# Antibody side-chain changes at a mixed aromatic and charged site on a DUF4926 protein

A surface that interleaves aromatic rings with charges of both signs poses a chemical problem: a binder must cover the nonpolar patches without stranding the charged groups beside them. The site considered here, on a DUF4926 domain-containing protein from an Acidobacteriota bacterium, is such a surface. The binder is an antibody Fv with a heavy chain (HC) and a light chain (LC).

Target sequence: MQRYKVDENVVILAQFAHLYPSHTGVVIRFKPDPFRTTFNEYTIRFPDGSTADLFEFQLIDNISNDVK

Starting Fv: VH: QVQLVESGGGLVKPGGSLRLSCAASGFTFSDYYMTWIRQAPGQGLEWVSYISQDGSETYYADSVKGRFTISRDNAKNSLFLQMNSLRVEDTAVYYCARDDEEKPTDVWGQGTTVTVSS VL: DIQMTQSPSSLSASVGDRVTITCRASQSVYSPYNWYQQKPGKAPKLLIYANIRLFSGVPSRFSGSGSGTDFTLTISSLQPEDFATYYCQQLDRSPGFTFGQGTRLEIK

Folding the sequences together gives this model.
Amino acid sequence: MQRYKVDENVVILAQFAHLYPSHTGVVIRFKPDPFRTTFNEYTIRFPDGSTADLFEFQLIDNISNDVK
Amino acid sequence: QVQLVESGGGLVKPGGSLRLSCAASGFTFSDYYMTWIRQAPGQGLEWVSYISQDGSETYYADSVKGRFTISRDNAKNSLFLQMNSLRVEDTAVYYCARDDEEKPTDVWGQGTTVTVSS
Amino acid sequence: DIQMTQSPSSLSASVGDRVTITCRASQSVYSPYNWYQQKPGKAPKLLIYANIRLFSGVPSRFSGSGSGTDFTLTISSLQPEDFATYYCQQLDRSPGFTFGQGTRLEIK
Repeated sequence: MQRYKVDENVVILAQFAHLYPSHTGVVIRFKPDPFRTTFNEYTIRFPDGSTADLFEFQLIDNISNDVK
Repeated sequence: QVQLVESGGGLVKPGGSLRLSCAASGFTFSDYYMTWIRQAPGQGLEWVSYISQDGSETYYADSVKGRFTISRDNAKNSLFLQMNSLRVEDTAVYYCARDDEEKPTDVWGQGTTVTVSS
Repeated sequence: DIQMTQSPSSLSASVGDRVTITCRASQSVYSPYNWYQQKPGKAPKLLIYANIRLFSGVPSRFSGSGSGTDFTLTISSLQPEDFATYYCQQLDRSPGFTFGQGTRLEIK
């Protein structure tokens, strides 16, 4: 199952955030894991234009504009 | 109510064999990977074996590889562990557990006790 | 194989205390952690999965966090029913699990 969709804004969990240029980014590609959805990968574009592949367990969805 | 119930434990001599069973109810059994986890007396938890939804992929801890065989019968909602060439160090409570893709080992059975002793 | 070390191995605490249990991997890898509670004579129960996610029915006084290779279970205000042994579990991309050795939490 895919937890985050392409074009969704995501937040990097605090324990991993120092590894990346920003605490937030936009999903631009989904790369499913053949075994566990926890290890699904997402290509994230950061505000500076750079990208990185992150695991699903490194992300949370509380930056969605639709969430109170 | 989601439930897992193990059976088939008992006393066996070193070199002997036992077959454990796990009966599943309250969920679609064939949707889940299943696992065996054991706990020796006074010790922590040790993963033993793992089986995919259709049974096509099986995995074993090094300590049991070649001696134990995991299998399942989805028509009977049943998981099995065939244990051969048993050793004293295999003495433990054996738990079956359901493995969701997101929440590994989210449901456990009550366990069945295997004692390997002369 | 990654070894998991929990600390402390046991502790005594009073109802109402804040309790912290730490799990450390033998190798510096970024991996998801789960936490389980086990009472004597019972099977373990899942508390927290994927580092921070609370399993259904688990009270909000339980929380998970991490820093580097250290992963922490916190009980914010200990209740009488929380006296148990706690296990961390690290997942790998391959099938299989590595459990910590356990932390026994006792009433003071």

All structures are computed, and every statement about binding is a prediction drawn from the modeled interface, not a measurement. Numbering is sequential along each chain, and residues without an HC or LC label belong to the target. Each design is built on and compared with the reference, the best design so far, which is initially the starting Fv.

## HC P104G and LC V29E

HC P104, in CDR-H3, only grazes R36, and LC V29, in CDR-L1, has no steady contact. The design ranks higher and becomes the reference. LC E29 reaches the edge of F16 and H18, while LC L91 loosens its hold on F39. Backbone hydrogen bonds appear from HC D100 to R36 and from HC E101 to T37, suggesting that glycine lets CDR-H3 settle against this target loop.

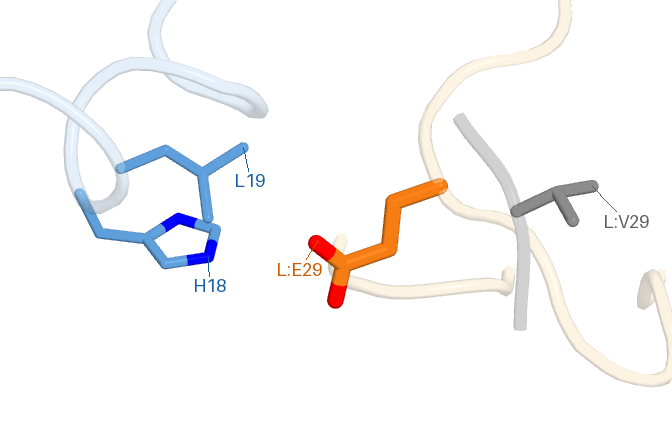
LC V29E near H18 and L19, with the old side chain in gray, the new one in orange and target residues in blue. Each close-up shows one of several predicted models, with close polar atoms joined by dashes; only those that persist from model to model count as bonds in the text.

## LC E29I, S31A, P32A and D92W

LC P32 packs against T38, F39 and F57. The others make light contacts: LC E29 with F16 and H18, LC S31 with F57, and LC D92 with F35, R36 and F39. This design is expected to be a much weaker binder. No reliable pose emerges, so the cause is unresolved, though tryptophan may crowd the target loop.

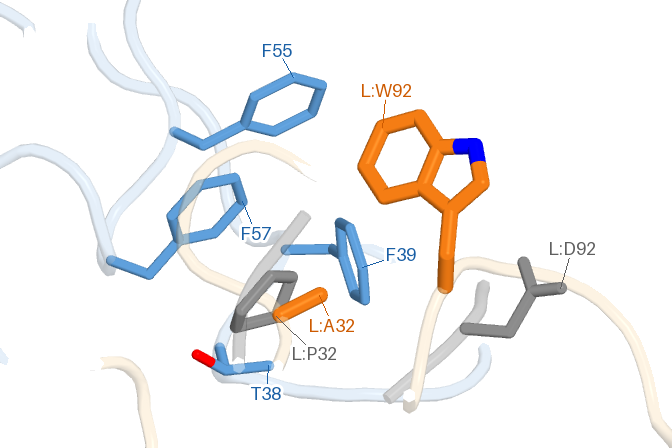
LC P32A and D92W laid onto the reference pose, with T38, F39, F55 and F57.

## HC Y33P with LC Y49W, N51R and L91Y

HC Y33 rests on F35. LC Y49 skims R3, LC N51 lies at the margin of Q15, F16 and F57, and LC L91 brushes R36 and F39. The design ranks far lower, and its placement is uncertain. Losing the aromatic partner of F35 while enlarging three other side chains plausibly spoils the fit.

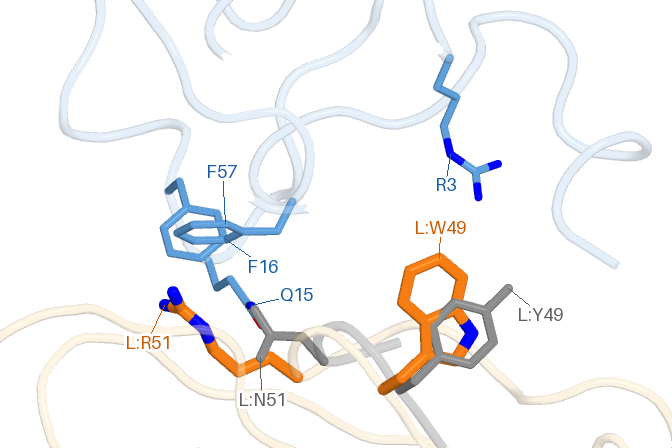
LC N51R and Y49W laid onto the reference pose, with R3, Q15, F16 and F57.

## LC L54V, L91R and P95W

LC L54 makes glancing contact with K68, as LC L91 does with R36 and F39, while LC P95 packs against F35. Together the changes are expected to hurt. The model gives no dependable pose, but repulsion between LC R91 and R36 is one possible cause.

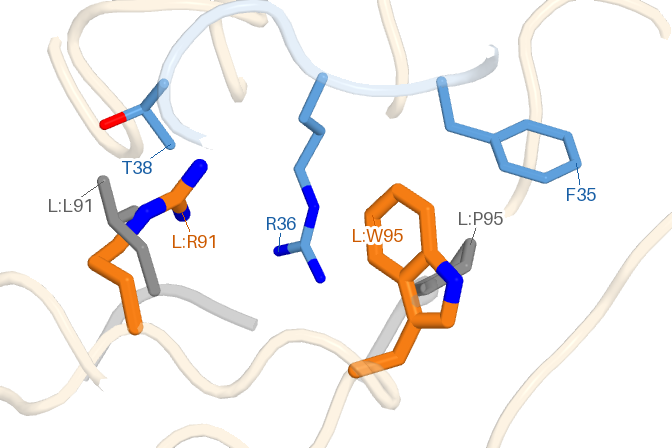
LC L91R and P95W beside F35, R36 and T38.

## LC Y30E and D92Y

LC Y30 lies against L19, and LC D92 sits loosely beside F35, R36 and F39. The result is expected to be a stronger binder and takes over as the reference. LC E30 lightly touches L19, Y20, F55, F57 and Q58, and LC Y92 keeps the same loose neighbors as the aspartate. These faint contacts do not explain the gain.

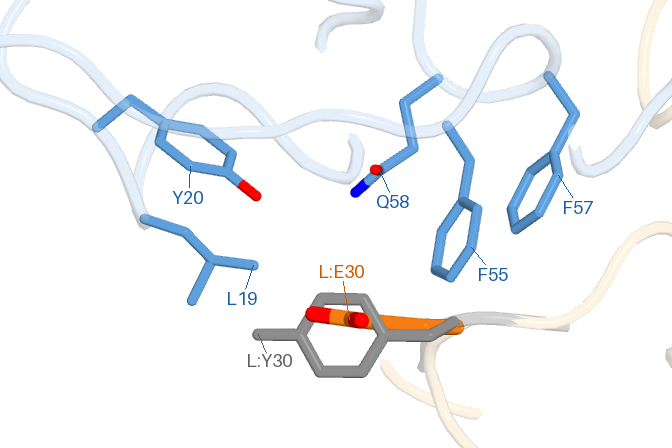
LC Y30E among L19, Y20, F55, F57 and Q58.

## HC K103Y with LC P32A and F97V

Neither HC K103 nor LC F97 contacts the target steadily, whereas LC P32 sits against T38, F39 and F57. The design ranks higher, and all three changes carry forward. LC A32 still packs against F39 and F57, LC V97 grazes R36, and HC Y103 has no steady partner. LC E30 gains a hydrogen bond to Y20, LC L91 shifts from R36 toward F39, and HC D100 loses its backbone bond to R36. The smaller alanine may let CDR-L1 reseat. Its presence here also suggests that it did not by itself cause the earlier drop.

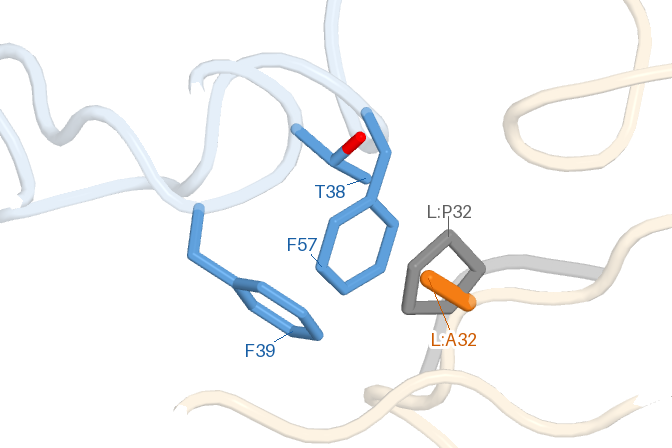
LC P32A beside T38, F39 and F57.

## LC I52W, R53H and R93P

LC I52 packs against L13. LC R53 lies along R3, despite their like charges, and hydrogen-bonds to Y4 and the L59 backbone. LC R93 forms salt bridges with D33 and E41 and packs against F39 and F55. Replacing the three is expected to hurt. LC W52 still covers L13 and LC Y92 gains a backbone bond to R36, but LC H53 loses steady contact and LC P93 retains only F39. The missing arginine interactions probably account for the decline.

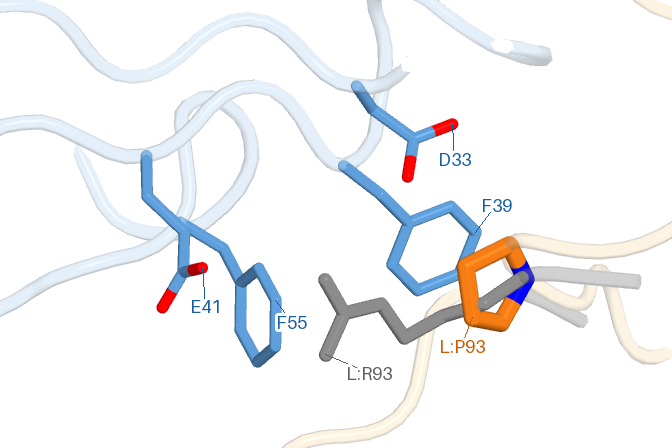
LC R93P with D33, F39, E41 and F55.

## HC Y33N with LC R53T and L91I

In the reference, HC Y33 covers F35, LC R53 engages R3, Y4 and L59, and LC L91 meets F39. This combination ranks far lower. LC I91 packs against R36 and F39, but HC N33 and LC T53 appear too short to reach their partners. The HC E102 salt bridge to R3 also disappears, as do the hydrogen bonds from HC Y50 to R36 and from LC E30 to Y20, suggesting a general loosening.

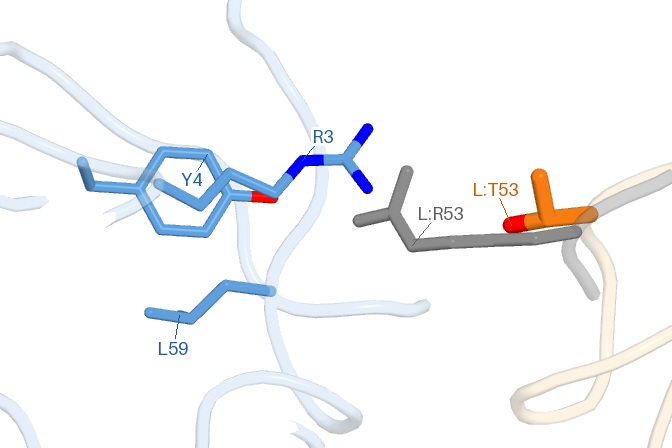
LC R53T near R3, Y4 and L59.

## HC Y50G, E101P and T105M with LC G96P

HC Y50 hydrogen-bonds to R36, and HC E101 packs against T37 and bonds to it through the backbone. HC T105 and LC G96 have no steady contacts. The set is expected to help, and this design becomes the reference. HC P101 preserves the backbone bonds, while the other new residues have no steady partner. R36 loses HC Y50 but gains packing from LC L91 and a backbone bond from LC Y92. The prolines may stiffen both CDR3 loops in useful shapes, although no change is tested alone.

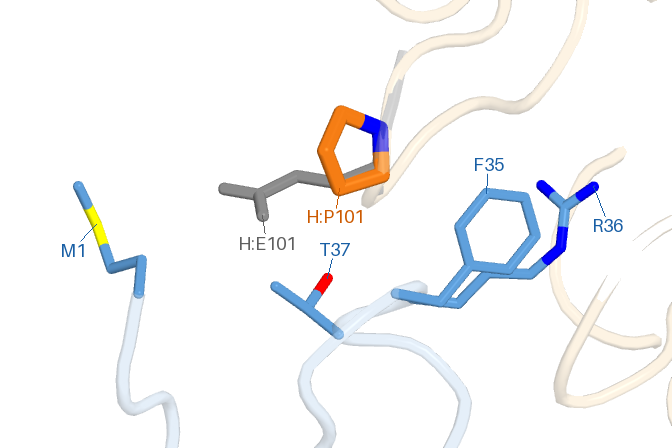
HC E101P with M1, F35, R36 and T37.

## HC Y33W and D99T with LC R53V

HC Y33 contacts F35, HC D99 forms a salt bridge with R36, and LC R53 holds Y4 and the L59 backbone. A much weaker binder is expected, and the complex cannot be placed with confidence. Threonine cannot balance the charge of R36, and the valine side chain cannot donate hydrogen bonds, so both are plausible causes.

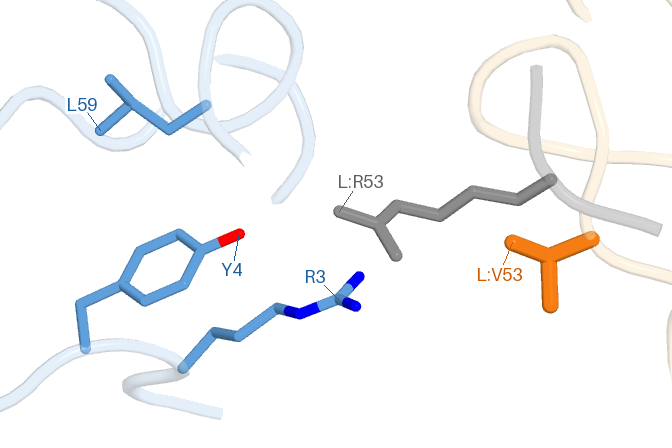
LC R53V near R3, Y4 and L59.

## LC Y92Q, R93Q and P95V

Within CDR-L3, LC Y92 bonds to R36 through its backbone, LC R93 pairs with D33 and E41 over F39 and F55, and LC P95 meets F35. The design ranks lower. LC Q92 keeps the backbone bond. LC Q93 hydrogen-bonds to D33 and packs against F39 but cannot form salt bridges, and LC V95 only brushes F35. A neutral amide seems an incomplete substitute for arginine beside these carboxylates.

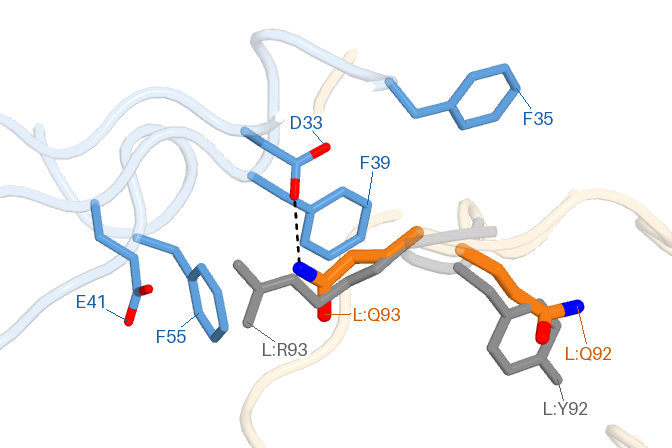
LC R93Q and Y92Q with D33, F35, F39, E41 and F55.

## HC Y33S with LC S31L, I52F and R53L

HC Y33 and LC I52 pack against F35 and L13, respectively. LC S31 skims F16 and F57, and LC R53 spans R3, Y4 and L59. These changes are expected to hurt greatly, and no clear pose results. Serine probably leaves F35 less covered, while leucine offers no polar group to Y4.

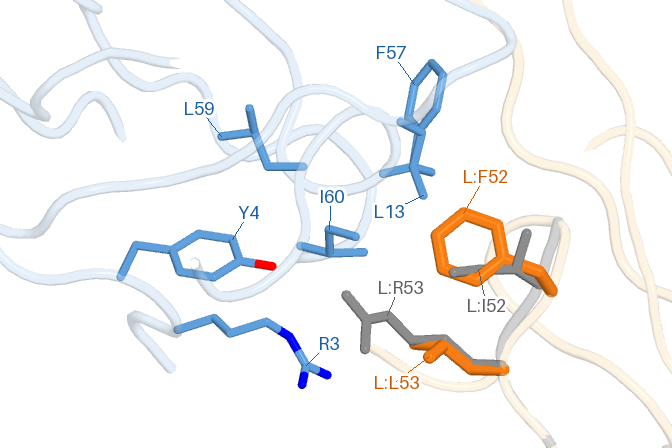
LC I52F and R53L laid onto the reference pose, with R3, Y4, L13, F57, L59 and I60.

## LC Y49W, L91N and P95S

LC Y49 grazes R3, LC L91 packs against R36 and F39, and LC P95 rests on F35. The design ranks far lower. LC W49 remains marginal, LC N91 keeps only F39, and LC S95 loses F35. A new hydrogen bond from LC R93 to the F39 backbone apparently cannot offset the lost nonpolar packing.

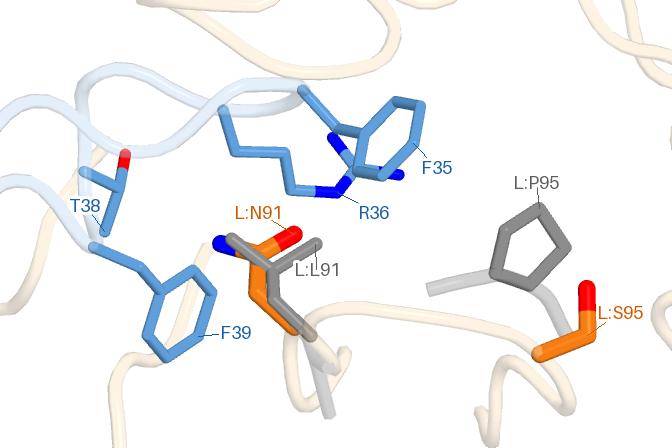
LC L91N and P95S with F35, R36, T38 and F39.

## HC P101D and E102D with LC P95W

HC P101 makes backbone bonds to T37, HC E102 pairs with R3, and LC P95 contacts F35. This design is expected to be a weaker binder. HC D101 keeps the backbone bonds and LC W95 still packs against F35, but HC D102 exchanges the R3 salt bridge for a hydrogen bond to T37. Aspartate, one methylene shorter than glutamate, probably falls short of R3.

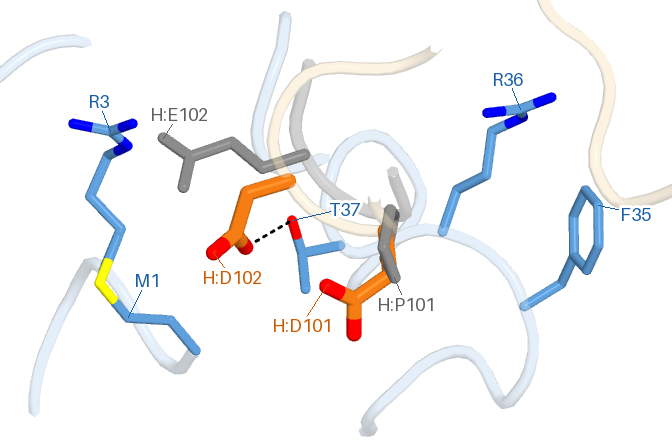
HC P101D and E102D with M1, R3, F35, R36 and T37.

## LC N51R and R53H

LC N51 lightly touches Q15, F16 and F57, while LC R53 hydrogen-bonds to Y4 and the L59 backbone. Moving the arginine along CDR-L2 in this way is expected to hurt substantially. With no trustworthy pose, the reason is tentative: histidine lacks the reach of arginine, and LC R51 may be too bulky.

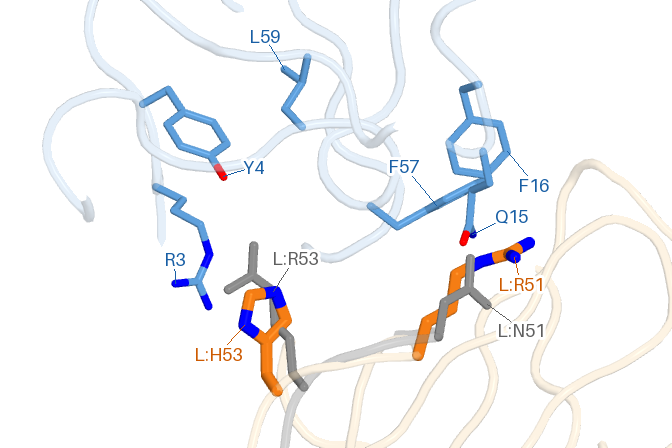
LC R53H and N51R with R3, Y4, Q15, F16, F57 and L59.

## LC I52S and R93Y

LC I52 covers L13, and LC R93 bridges D33 and E41 while lying against F39 and F55. The design ranks far lower, and its orientation is unresolved. Serine offers L13 little nonpolar surface, and tyrosine brings no charge to the carboxylates, so either could contribute.

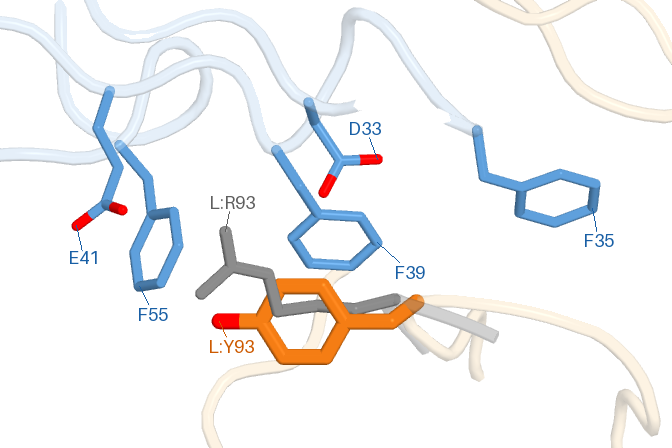
LC R93Y with D33, F35, F39, E41 and F55.

## HC G104P with LC I52F, R53K and L91D

HC G104 grazes R36, LC I52 meets L13, LC R53 engages R3, Y4 and L59, and LC L91 packs against R36 and F39. The expectation is a much weaker binder, without a credible pose. Lysine keeps the charge but lacks arginine's flat, branched hydrogen-bonding group. A carboxylate against F39 and the restored proline in CDR-H3 may add to the cost.

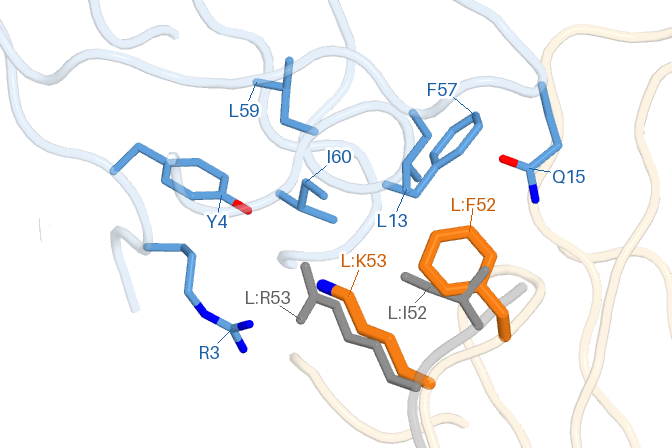
LC R53K and I52F with R3, Y4, L13, Q15, F57, L59 and I60.

## HC E102D and LC A50V

HC E102 forms a salt bridge with R3, and LC A50 lightly touches T38 and F57. The pair ranks far lower. HC D102 again bonds to T37 instead of R3, and LC V50 now packs against T38 and F57. The lost salt bridge probably matters, and valine may crowd the interface despite its added contact.

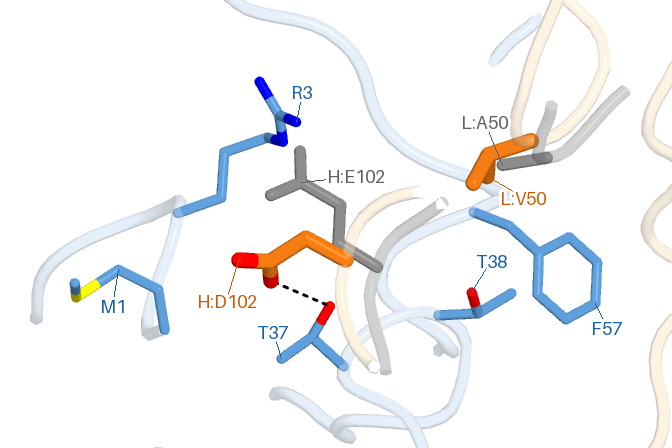
HC E102D and LC A50V with M1, R3, T37, T38 and F57.

## What the target favors

The best design is the reference established by HC Y50G, E101P and T105M with LC G96P. It also carries HC K103Y and P104G, and LC V29E, Y30E, P32A, D92Y and F97V. It ranks far higher than the starting Fv, with moderate confidence in its predicted interface.

Final Fv: VH: QVQLVESGGGLVKPGGSLRLSCAASGFTFSDYYMTWIRQAPGQGLEWVSGISQDGSETYYADSVKGRFTISRDNAKNSLFLQMNSLRVEDTAVYYCARDDPEYGMDVWGQGTTVTVSS VL: DIQMTQSPSSLSASVGDRVTITCRASQSEESAYNWYQQKPGKAPKLLIYANIRLFSGVPSRFSGSGSGTDFTLTISSLQPEDFATYYCQQLYRSPPVTFGQGTRLEIK

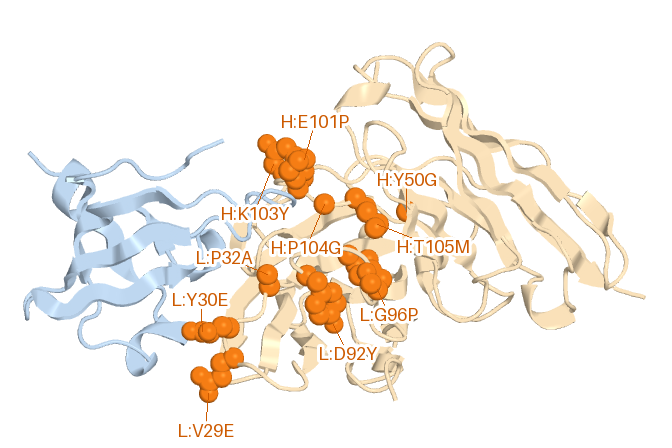
The final complex, with the target in pale blue, the binder in pale orange and side chains that differ from the start as orange spheres.

The predictions favor charged side chains with the right reach: HC D99 for R36, HC E102 for R3, and LC R93 for D33 and E41. They also favor LC R53, whose hydrogen bonds to Y4 and the L59 backbone seem to outweigh the like charge of R3. Every design that replaces one of these residues ranks lower, although always alongside other changes.

Nonpolar contact comes from HC Y33 and LC P95 on F35, LC L91 on R36 and F39, LC A32 on F39 and F57, and LC I52 on L13. The framework residue LC F71 packs against Q15. At the polar edge, LC E29 and E30 hydrogen-bond to H18 and Y20. Backbone bonds from HC P101 to T37 and from LC Y92 to R36 survive side-chain replacement, so loop shape may matter most there.

The predictions argue against shortening HC E102, replacing either LC arginine, adding bulk at LC positions 49 to 52, and putting small polar or charged side chains in place of the nonpolar partners of F35 and F39.